# Reshaping a nanobody against a FaeA/PapI family regulator

The target is a FaeA/PapI family transcriptional regulator from Escherichia coli, and the sequence used here may be just one domain of it. The site spans parts of its helices, strands and loops, including the C-terminal end, and mixes hydrophobic side chains with charged ones.

Target sequence: MIEREIINWMILQRENNGIVLLSTRDIANATNITIYQARGHLENLLRAGVIDRTPAARGTPVLWFLI

The binder is a nanobody, a single antibody domain with three binding loops, CDR1 to CDR3, on a supporting framework.

Starting nanobody: EVQLVESGGGLVQPGGSLTLSCAASGSTFTFHFMAWYRQAPGKKRELVAGIYKDGSTIYMDSVKGRFTISRDNAKNSVYLQMNSLRAEDTAVYYCAARLRLSDDPLDVRTYWGQGTLVTVSS

Predicted structure:
């Protein structure tokens, strides 16, 4: 299930590399899906209360983190 | 049954400091994620800072460098040291704790405290 794969990869980044904030592009690349597919999954996980995102800012990408 | 109780809120002048505390009772489990959220009048509740079981932290940009989150796993407690307070920090602050219920990473429960008011005003 791609959403479990996303979560597991995010856990590994924090635990192994100390990386808590991850971009949609990083997640798409890590799971071999398009950025559009990744955004859709991340929005589903956000609605489910599993992840959250940084506030939107001009010129900066949204970053995702597990909660 | 798990209960989270916040304390430490109050009225403070701009530039002042407060320490918020939150104690969890009714649980022997170590939470995977503990956090402080805040809600100002007319706004949605937003994450302020979070701390993971492994000690990793996250801060929203608006509080980074001014606030410090910490946890004491033996006491099931989380703290928020707030320095250089500004009027825009005025909000009800809520403690949250997340428990993973199984080996399924989607199987989580979030517990919330009742909130403590922080007012930053001259």
């Amino acid at each position: 299930m791609i959403e479990r794969e996303i979560i597991n990869w995010m856990i590994l980044q924090r635990e192994n590399n100390g990386i808590v904030l991850l971009s949609t592009r990083d997640i798409a690349n890590a799971t071999n899906i398009t950025i559009y597919q990744a955004r859709g999954h991340l929005e589903n996980l956000l609605r489910a209360g599993v992840i959250d995102r940084t506030p939107a800012a001009r010129g900066t990408p949204v970053l995702w983190f597990l909660i | 049954e798990v209960q989270l109780v916040e304390s430490g809120g109050g009225l403070v002048q701009p530039g002042g400091s407060l320490t918020l505390s939150c104690a969890a009772s009714g649980s022997t489990f170590t939470f995977h994620f503990m956090a402080w959220y805040r809600q100002a009048p007319g706004k949605k509740r937003e994450l302020v800072a979070g701390i993971y079981k492994d000690g990793s932290t996250i801060y929203m940009d608006s509080v980074k460098g001014r606030f410090t989150i910490s946890r004491d796993n033996a006491k099931n407690s989380v703290y928020l040291q707030m320095n250089s307070l500004r009027a825009e920090d005025t909000a009800v602050y809520y403690c949250a704790a997340r428990l993973r219920l199984s080996d399924d990473p989607l199987d989580v429960r979030t517990y919330w405290g009742q909130g403590t008011l922080v007012t930053v005003s001259s």

Residues are numbered sequentially along each chain, not by an antibody scheme. Every structure here is a model, and every verdict on binding is a prediction drawn from it, not a measurement. Each design is compared with its parent, the best design so far.

## 1. What does Y52W/D54Y/P105D do?

In the binder's CDR2, Tyr52 rests against the target's Arg14, Val20 and Leu66 and hydrogen-bonds to the Leu66 backbone, while Asp54 forms a salt bridge with Arg14. In CDR3, Pro105 touches target Ile7.

With all three replaced, the modelled interaction gets weaker. The design has no reliable placement on the target. Two bulkier side chains may crowd CDR2, but no single change can be blamed.

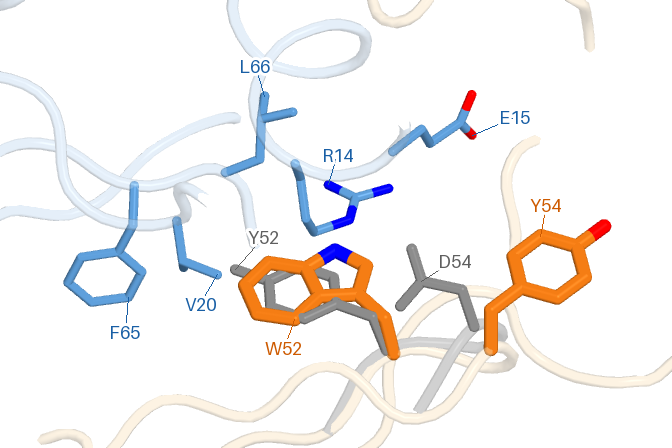
Y52W and D54Y overlaid on the parent's pose near target Arg14, Val20 and Leu66, with old side chains in gray, new ones in orange and target residues in blue. Dashes in these pictures mark polar contacts in a single prediction; the text goes by what most predictions agree on, which may be fewer bonds.

## 2. How does I58M compare?

Ile58 in the binder's CDR2 lies against the target's Val20, Leu21 and Phe65.

Methionine makes the modelled interaction weaker, and no dependable pose emerges. Both residues are hydrophobic, so shape may be the issue: a long, flexible chain replaces a compact, branched one.

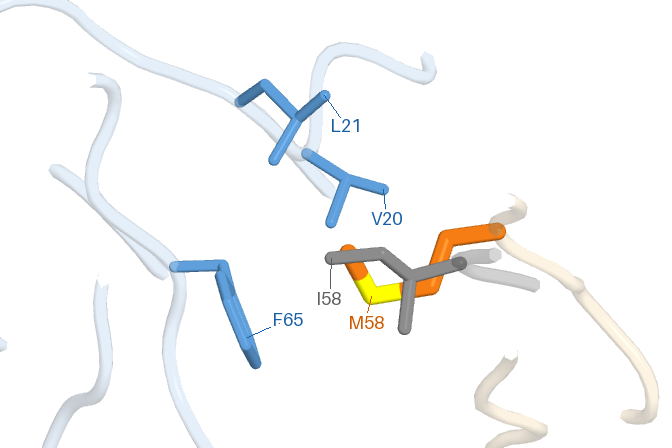
I58M beside target Val20, Leu21 and Phe65.

## 3. What comes of S56Q?

Ser56, also in CDR2, sits against the target's Arg14.

The modelled interaction gets stronger, and this design becomes the parent. Gln56 hydrogen-bonds to Arg14 and to the backbone of target Gly18. Its longer side chain probably carries a polar group to partners that serine cannot easily reach.

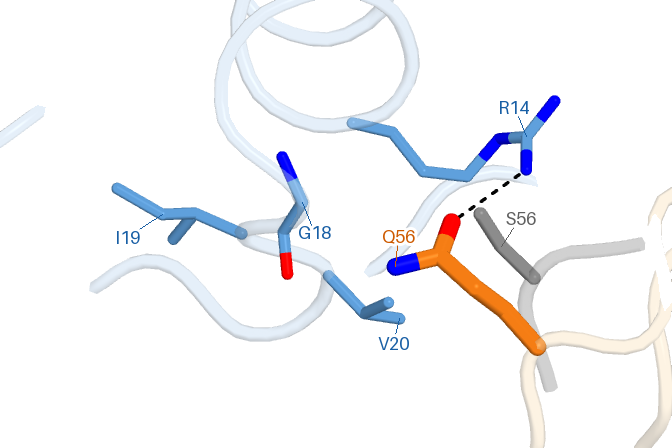
S56Q with target Arg14 and Gly18.

## 4. What happens with F33Y/Q56S/L106F?

Phe33 in CDR1 touches the target's Ile67, and Leu106 in CDR3 touches its Val50. Binder Gln56, with its hydrogen bonds to Arg14 and Gly18, goes back to serine.

Together they give a stronger modelled interaction, and all three are carried forward. Phe106 reaches the target's Arg4, Ile7, Leu45 and Val50, Tyr33 meets both Phe65 and Ile67, and Ser56 has no lasting contact. In the framework, Tyr37 now touches target Asp52, and Glu46 touches target Pro55. Binder Tyr52 trades its Val20 contact for a hydrogen bond to Arg14, while binder Asp54 loses its salt bridge.

The ring at 106 plausibly fills a largely hydrophobic patch better than leucine does, though this design cannot divide the credit.

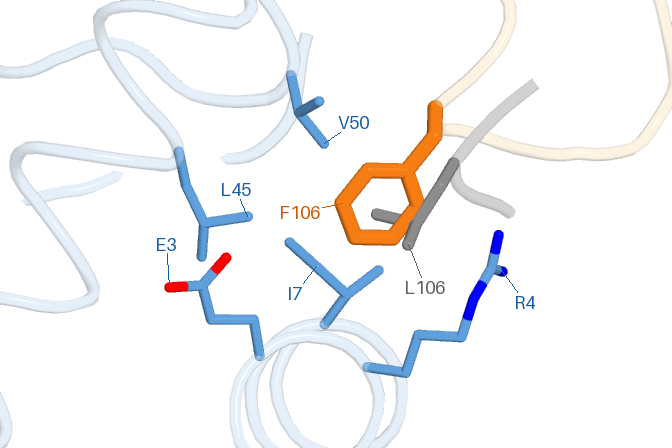
L106F among target Arg4, Ile7, Leu45 and Val50.

## 5. What is the effect of D104Q?

Asp104 in CDR3 forms a salt bridge with the target's Arg4.

The modelled interaction becomes much weaker, and the binder can no longer be placed with confidence. Glutamine can hydrogen-bond but has no charge, which suggests that the charge pair helps hold CDR3 against the target.

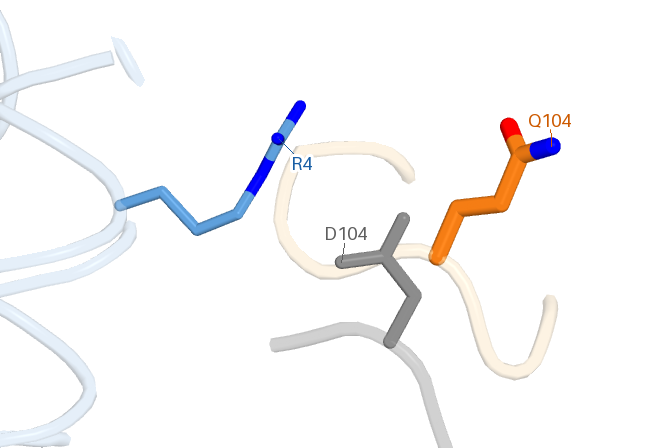
D104Q next to target Arg4.

## 6. How does H32Y/P105Y/F106Y fare?

His32 in CDR1 touches the target's Ile67 and hydrogen-bonds to its backbone. In CDR3, Pro105 rests on Ile7, and Phe106 on Arg4, Ile7, Leu45 and Val50.

Three tyrosines leave the modelled interaction far weaker. Tyr32 keeps no consistent contact, Tyr105 meets target Ile11 and Leu66, and Tyr106 holds on to Arg4 and Ile7 but loses Leu45 and Val50. A hydroxyl may fit poorly in that hydrophobic patch, although the loss at position 32 could matter as much.

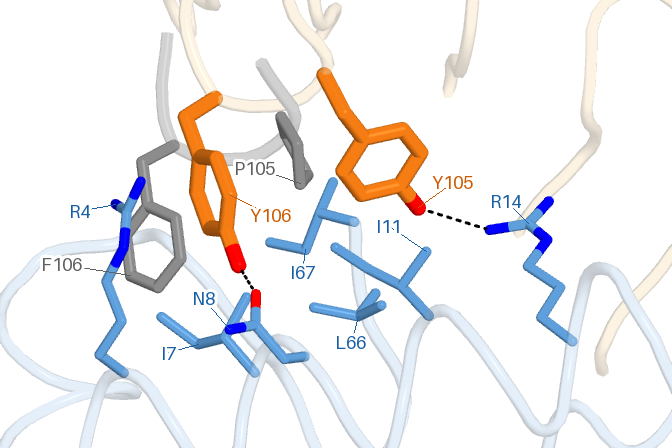
F106Y and P105Y near target Arg4, Ile7, Ile11 and Leu66, with the parent overlaid on the new pose.

## 7. What about Y33F/P105Y/F106L?

Binder Tyr33, on the target's Phe65 and Ile67, and Phe106, on the patch around Ile7 and Val50, return to their starting identities. Pro105, on Ile7, becomes tyrosine.

The result is a much weaker modelled interaction, with no trustworthy pose. That fits a preference for phenylalanine at 106, but the bulky Tyr105 is also a suspect, and the effects cannot be separated.

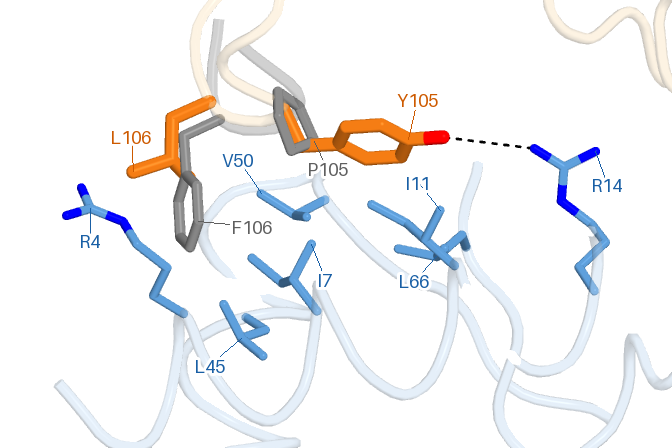
F106L and P105Y with target Ile7, Ile11, Leu45 and Val50.

## 8. What does F106E do?

Here binder Phe106, which touches the target's Arg4, Ile7, Leu45 and Val50, changes alone.

Glutamate weakens the modelled interaction sharply, and the binder finds no clear position. Although Arg4 offers a positive charge, the other three neighbours are hydrophobic. Burying a carboxylate among them probably costs more than any salt bridge could repay.

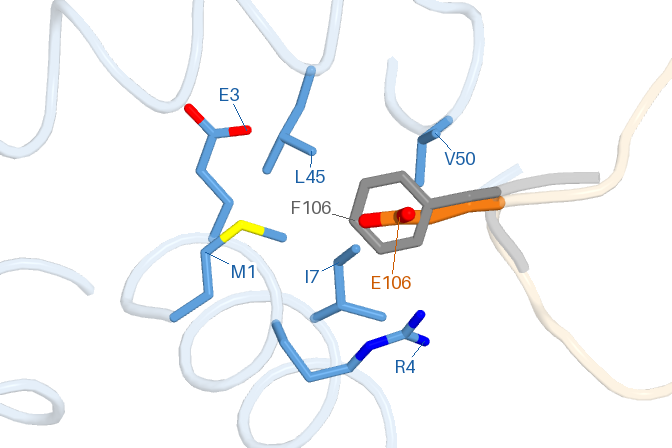
F106E among target Arg4, Ile7, Leu45 and Val50.

## 9. How does H32Y behave on its own?

Binder His32 lies against Ile67, the last residue of the target chain, and hydrogen-bonds to its backbone.

The modelled interaction gets much weaker. Tyr32 still touches Ile67, but the hydrogen bond is gone. Binder Arg98 swaps its salt bridge with target Asp52 for a hydrogen bond to the target's Gly49 backbone, and binder Tyr52 swaps its Arg14 hydrogen bond for contact with Val20.

Histidine's smaller ring seems to put a donor where tyrosine cannot. This change alone could account for the outcome of design 6.

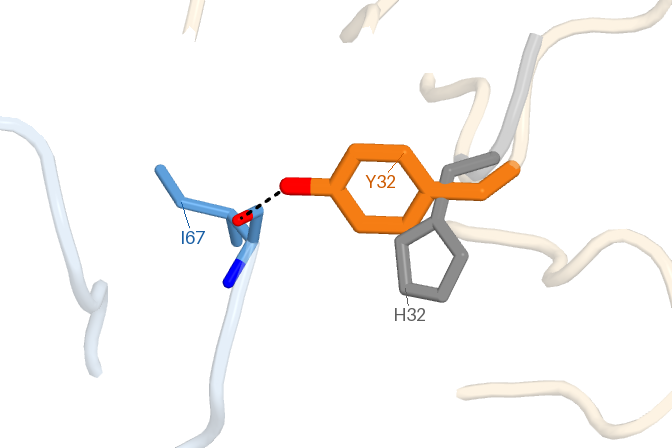
H32Y beside target Ile67, with the parent overlaid on the new pose.

## 10. What follows from Y33N/Y52N/F106S?

Three binder rings become small polar groups. Tyr33 touches the target's Phe65 and Ile67, Tyr52 engages Arg14, Ile67 and the Leu66 backbone, and Phe106 covers the patch around Ile7 and Val50.

A far weaker modelled interaction follows, without a settled pose. Losing so much hydrophobic surface is a likely cause, though the three positions need not contribute equally.

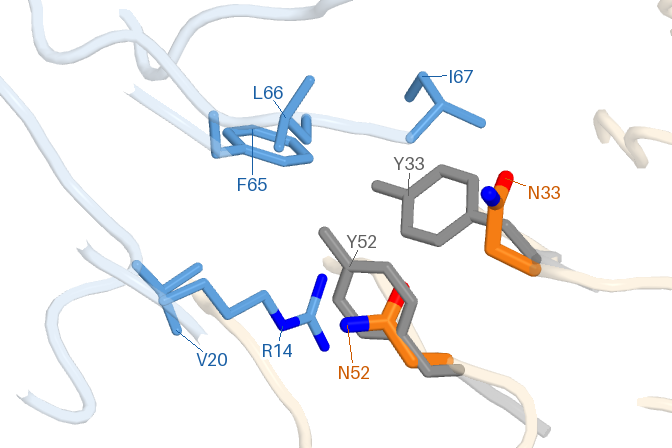
Y52N and Y33N overlaid on the parent's pose near target Arg14, Phe65, Leu66 and Ile67.

## 11. How does Y33E compare?

The ring of binder Tyr33 leans on the target's Phe65 and Ile67.

With glutamate there, the modelled interaction stays about the same, and the parent is kept. Glu33 only grazes those two residues, while binder Tyr52 picks up target Val20. Packing at position 33 appears dispensable, or else the added contact makes up for it.

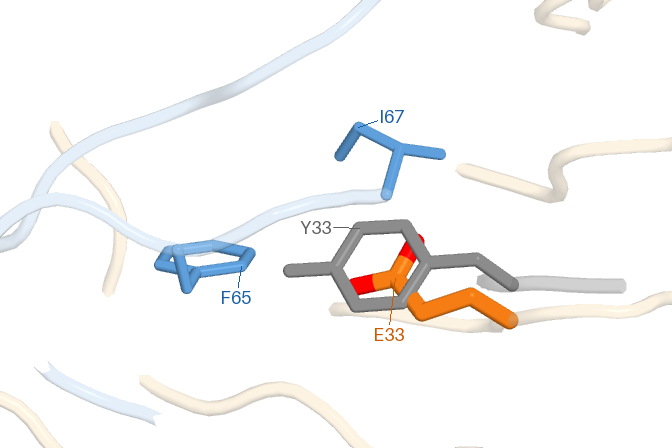
Y33E beside target Phe65 and Ile67.

## 12. What happens with Y52I/R98S/D104K?

Binder Tyr52 hydrogen-bonds to Arg14 and the Leu66 backbone and touches Ile67. In CDR3, Arg98 forms a salt bridge with target Asp52 and also touches Ile67, while Asp104 pairs with target Arg4.

The modelled interaction weakens greatly, and the pose is too uncertain to read. Both salt bridges lose their binder partner, and Lys104 would face another positive charge. Given design 5, losing Asp104 may be explanation enough.

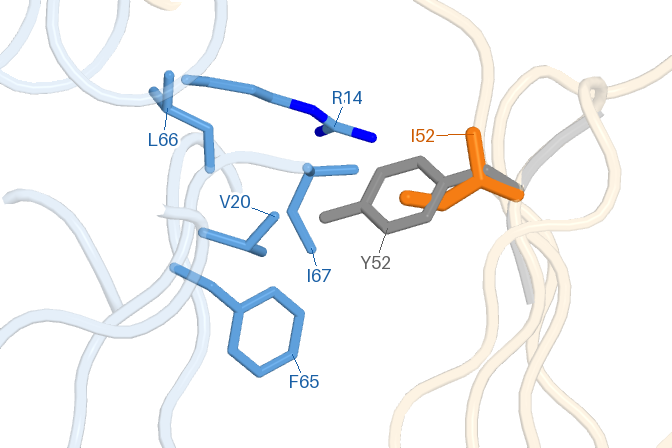
Y52I overlaid on the parent's pose near target Arg14, Leu66 and Ile67.

## 13. What comes of F106D?

Aspartate replaces the binder ring that spans the target's Arg4, Ile7, Leu45 and Val50.

This makes the modelled interaction much weaker and leaves no credible placement. As with glutamate, the likely problem is a charge on a mostly hydrophobic surface, now on a side chain too short to cover it.

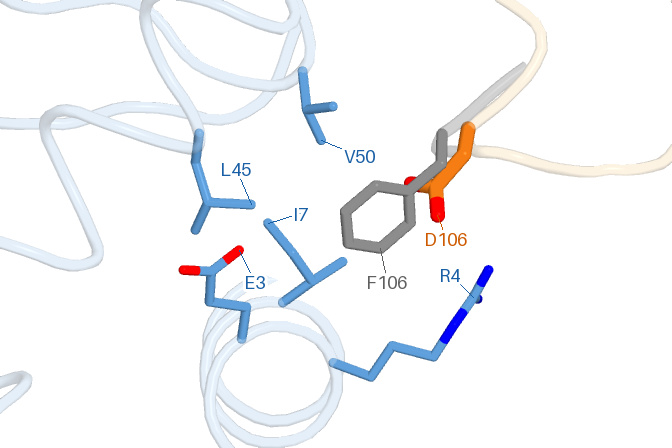
F106D overlaid on the parent's pose among target Arg4, Ile7, Leu45 and Val50.

## 14. What is the effect of Y52F?

Binder Tyr52 lies against the target's Arg14 and Ile67, with hydrogen bonds to Arg14 and the Leu66 backbone. Phenylalanine is the same ring without the hydroxyl.

The modelled interaction gets stronger, making this the new parent. Phe52 has neither hydrogen bond and sits against Phe65 and Ile67. A buried hydroxyl must give up its bonds to water, so those hydrogen bonds may have been worth less than a snug hydrophobic fit.

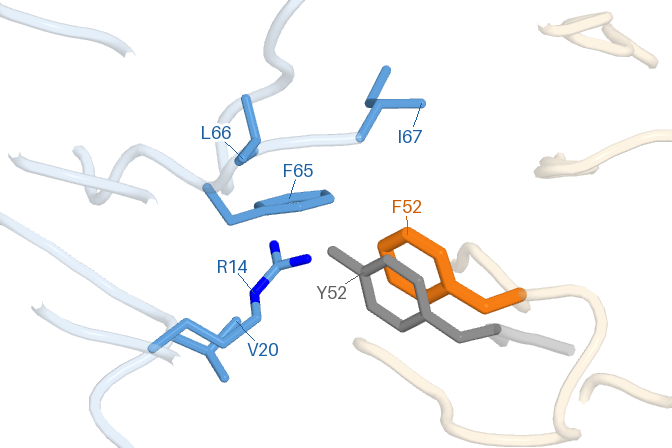
Y52F with target Arg14, Phe65, Leu66 and Ile67.

## 15. How does I58T fare?

In this parent, binder Ile58 touches only the target's Phe65.

The modelled interaction is essentially unchanged, so isoleucine stays. Thr58 keeps the Phe65 contact, and framework Leu47 gains one with target Asp52. Threonine branches close to the backbone as isoleucine does, which may be why it is tolerated where methionine, in an earlier parent, is not.

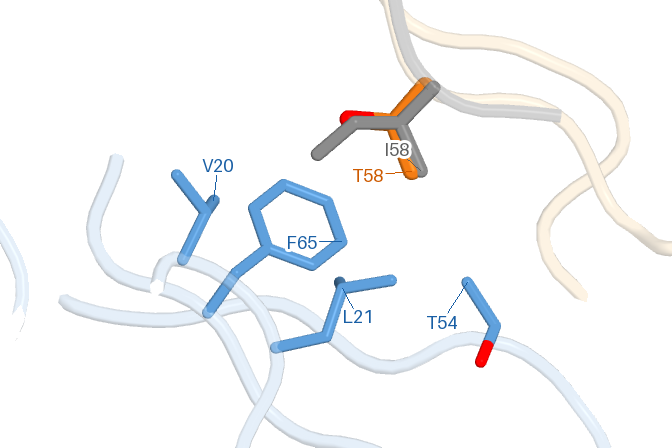
I58T near target Val20, Leu21, Thr54 and Phe65.

## 16. What does P105E do?

Pro105 in CDR3 rests on the target's Ile7.

Glutamate leaves the modelled interaction about level and is not carried forward. Glu105 touches target Ile7 and Ile11, perhaps with its carbon chain while the charge stays in water. Proline itself does not seem to be required.

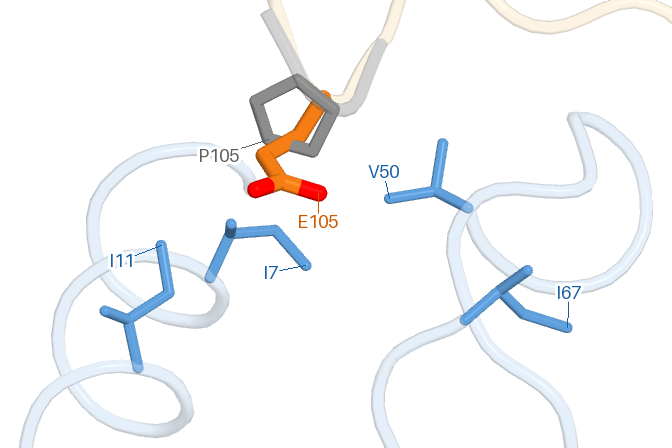
P105E beside target Ile7 and Ile11.

## 17. How does F106D behave alongside Phe52?

In the current parent, binder Phe106 touches the target's Glu3 as well as Arg4, Ile7, Leu45 and Val50.

Once again the modelled interaction is far weaker, with no reliable pose. The change in CDR2 apparently cannot make up for losing this ring, and Glu3 may also repel the aspartate.

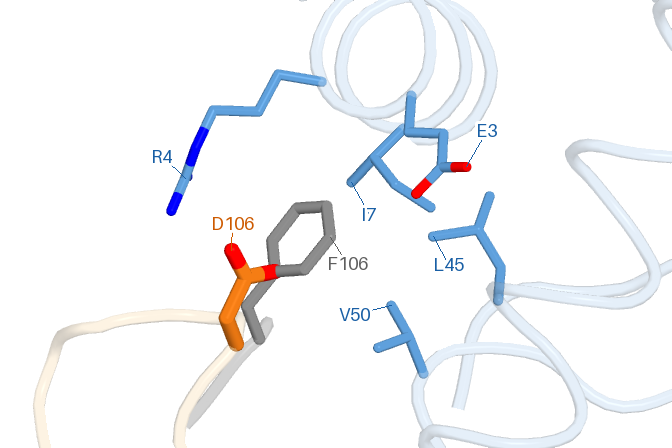
F106D overlaid on the parent's pose among target Glu3, Arg4, Ile7, Leu45 and Val50.

## 18. What about R109K?

Arg109 in CDR3 has no persistent contact with the target.

The modelled interaction holds roughly steady, and the parent stays. Lys109 has no regular partner either, so swapping one positive side chain for another probably alters little that the target meets.

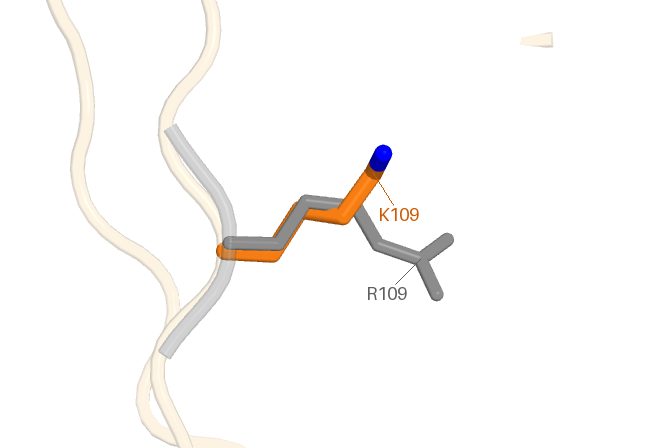
R109K, with no target residue close enough to be drawn.

## 19. What happens with V108Y?

Val108 in CDR3 sits against the target's Gly49.

Tyrosine makes the modelled interaction weaker, so valine is kept. Tyr108 still touches Gly49 and adds a hydrogen bond to the backbone of target Ala48. Binder Arg98 gains one to the Gly49 backbone, and Ile58 reaches target Val20. However, binder His32 loses both its hydrogen bond and its packing with Ile67, and Tyr37 loses its packing with target Asp52. The larger ring may shift the binder, buying new contacts at the price of more useful ones.

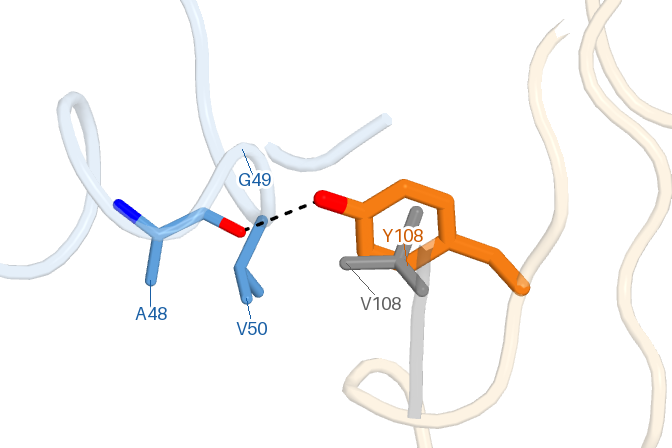
V108Y beside target Ala48, Gly49 and Val50.

## What does this target want from a binder?

The best overall is design 14, which differs from the start by F33Y/Y52F/L106F. Its modelled interaction is much stronger than the starting nanobody's, and its interface is predicted with moderate confidence.

Final nanobody: EVQLVESGGGLVQPGGSLTLSCAASGSTFTFHYMAWYRQAPGKKRELVAGIFKDGSTIYMDSVKGRFTISRDNAKNSVYLQMNSLRAEDTAVYYCAARLRLSDDPFDVRTYWGQGTLVTVSS

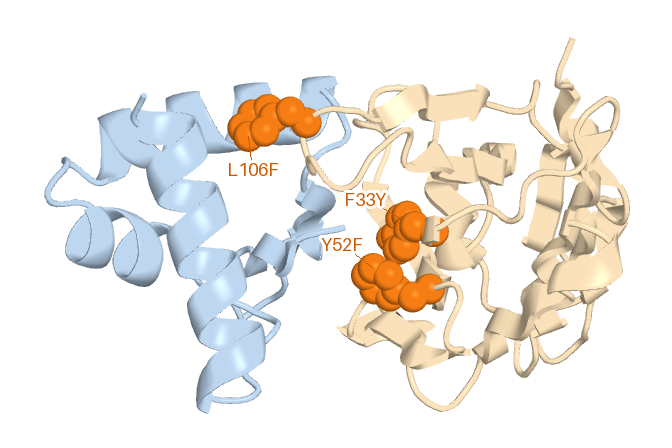
The final complex, with the target in pale blue, the binder in pale orange and side chains that differ from the start as orange spheres.

The predictions favor two plain aromatic rings on the binder: Phe106 on the target's Ile7, Leu45 and Val50, and Phe52 against its Phe65 and Ile67. Beside these they favor specific polar partners, namely a negative Asp104 for target Arg4, and His32 for the backbone of target Ile67. Binder Arg98, Tyr33 and Tyr37 all bond to target Asp52 in the final model, and framework Glu46, Leu47 and Met60 extend the contact over target Pro55 and Phe65. Of those six binder residues, only Tyr33 is tested alone.

The models leave some freedom, accepting glutamate at binder position 33 or 105, threonine at 58 and lysine at 109 without a clear gain. They disfavor an acid at 106, losing the charge at 104, tyrosine at 32 or 108, and methionine in place of a branched residue at 58. An extra hydrogen bond is no guarantee of stronger predicted binding, especially when it comes with the loss of contacts around the target's C-terminal end.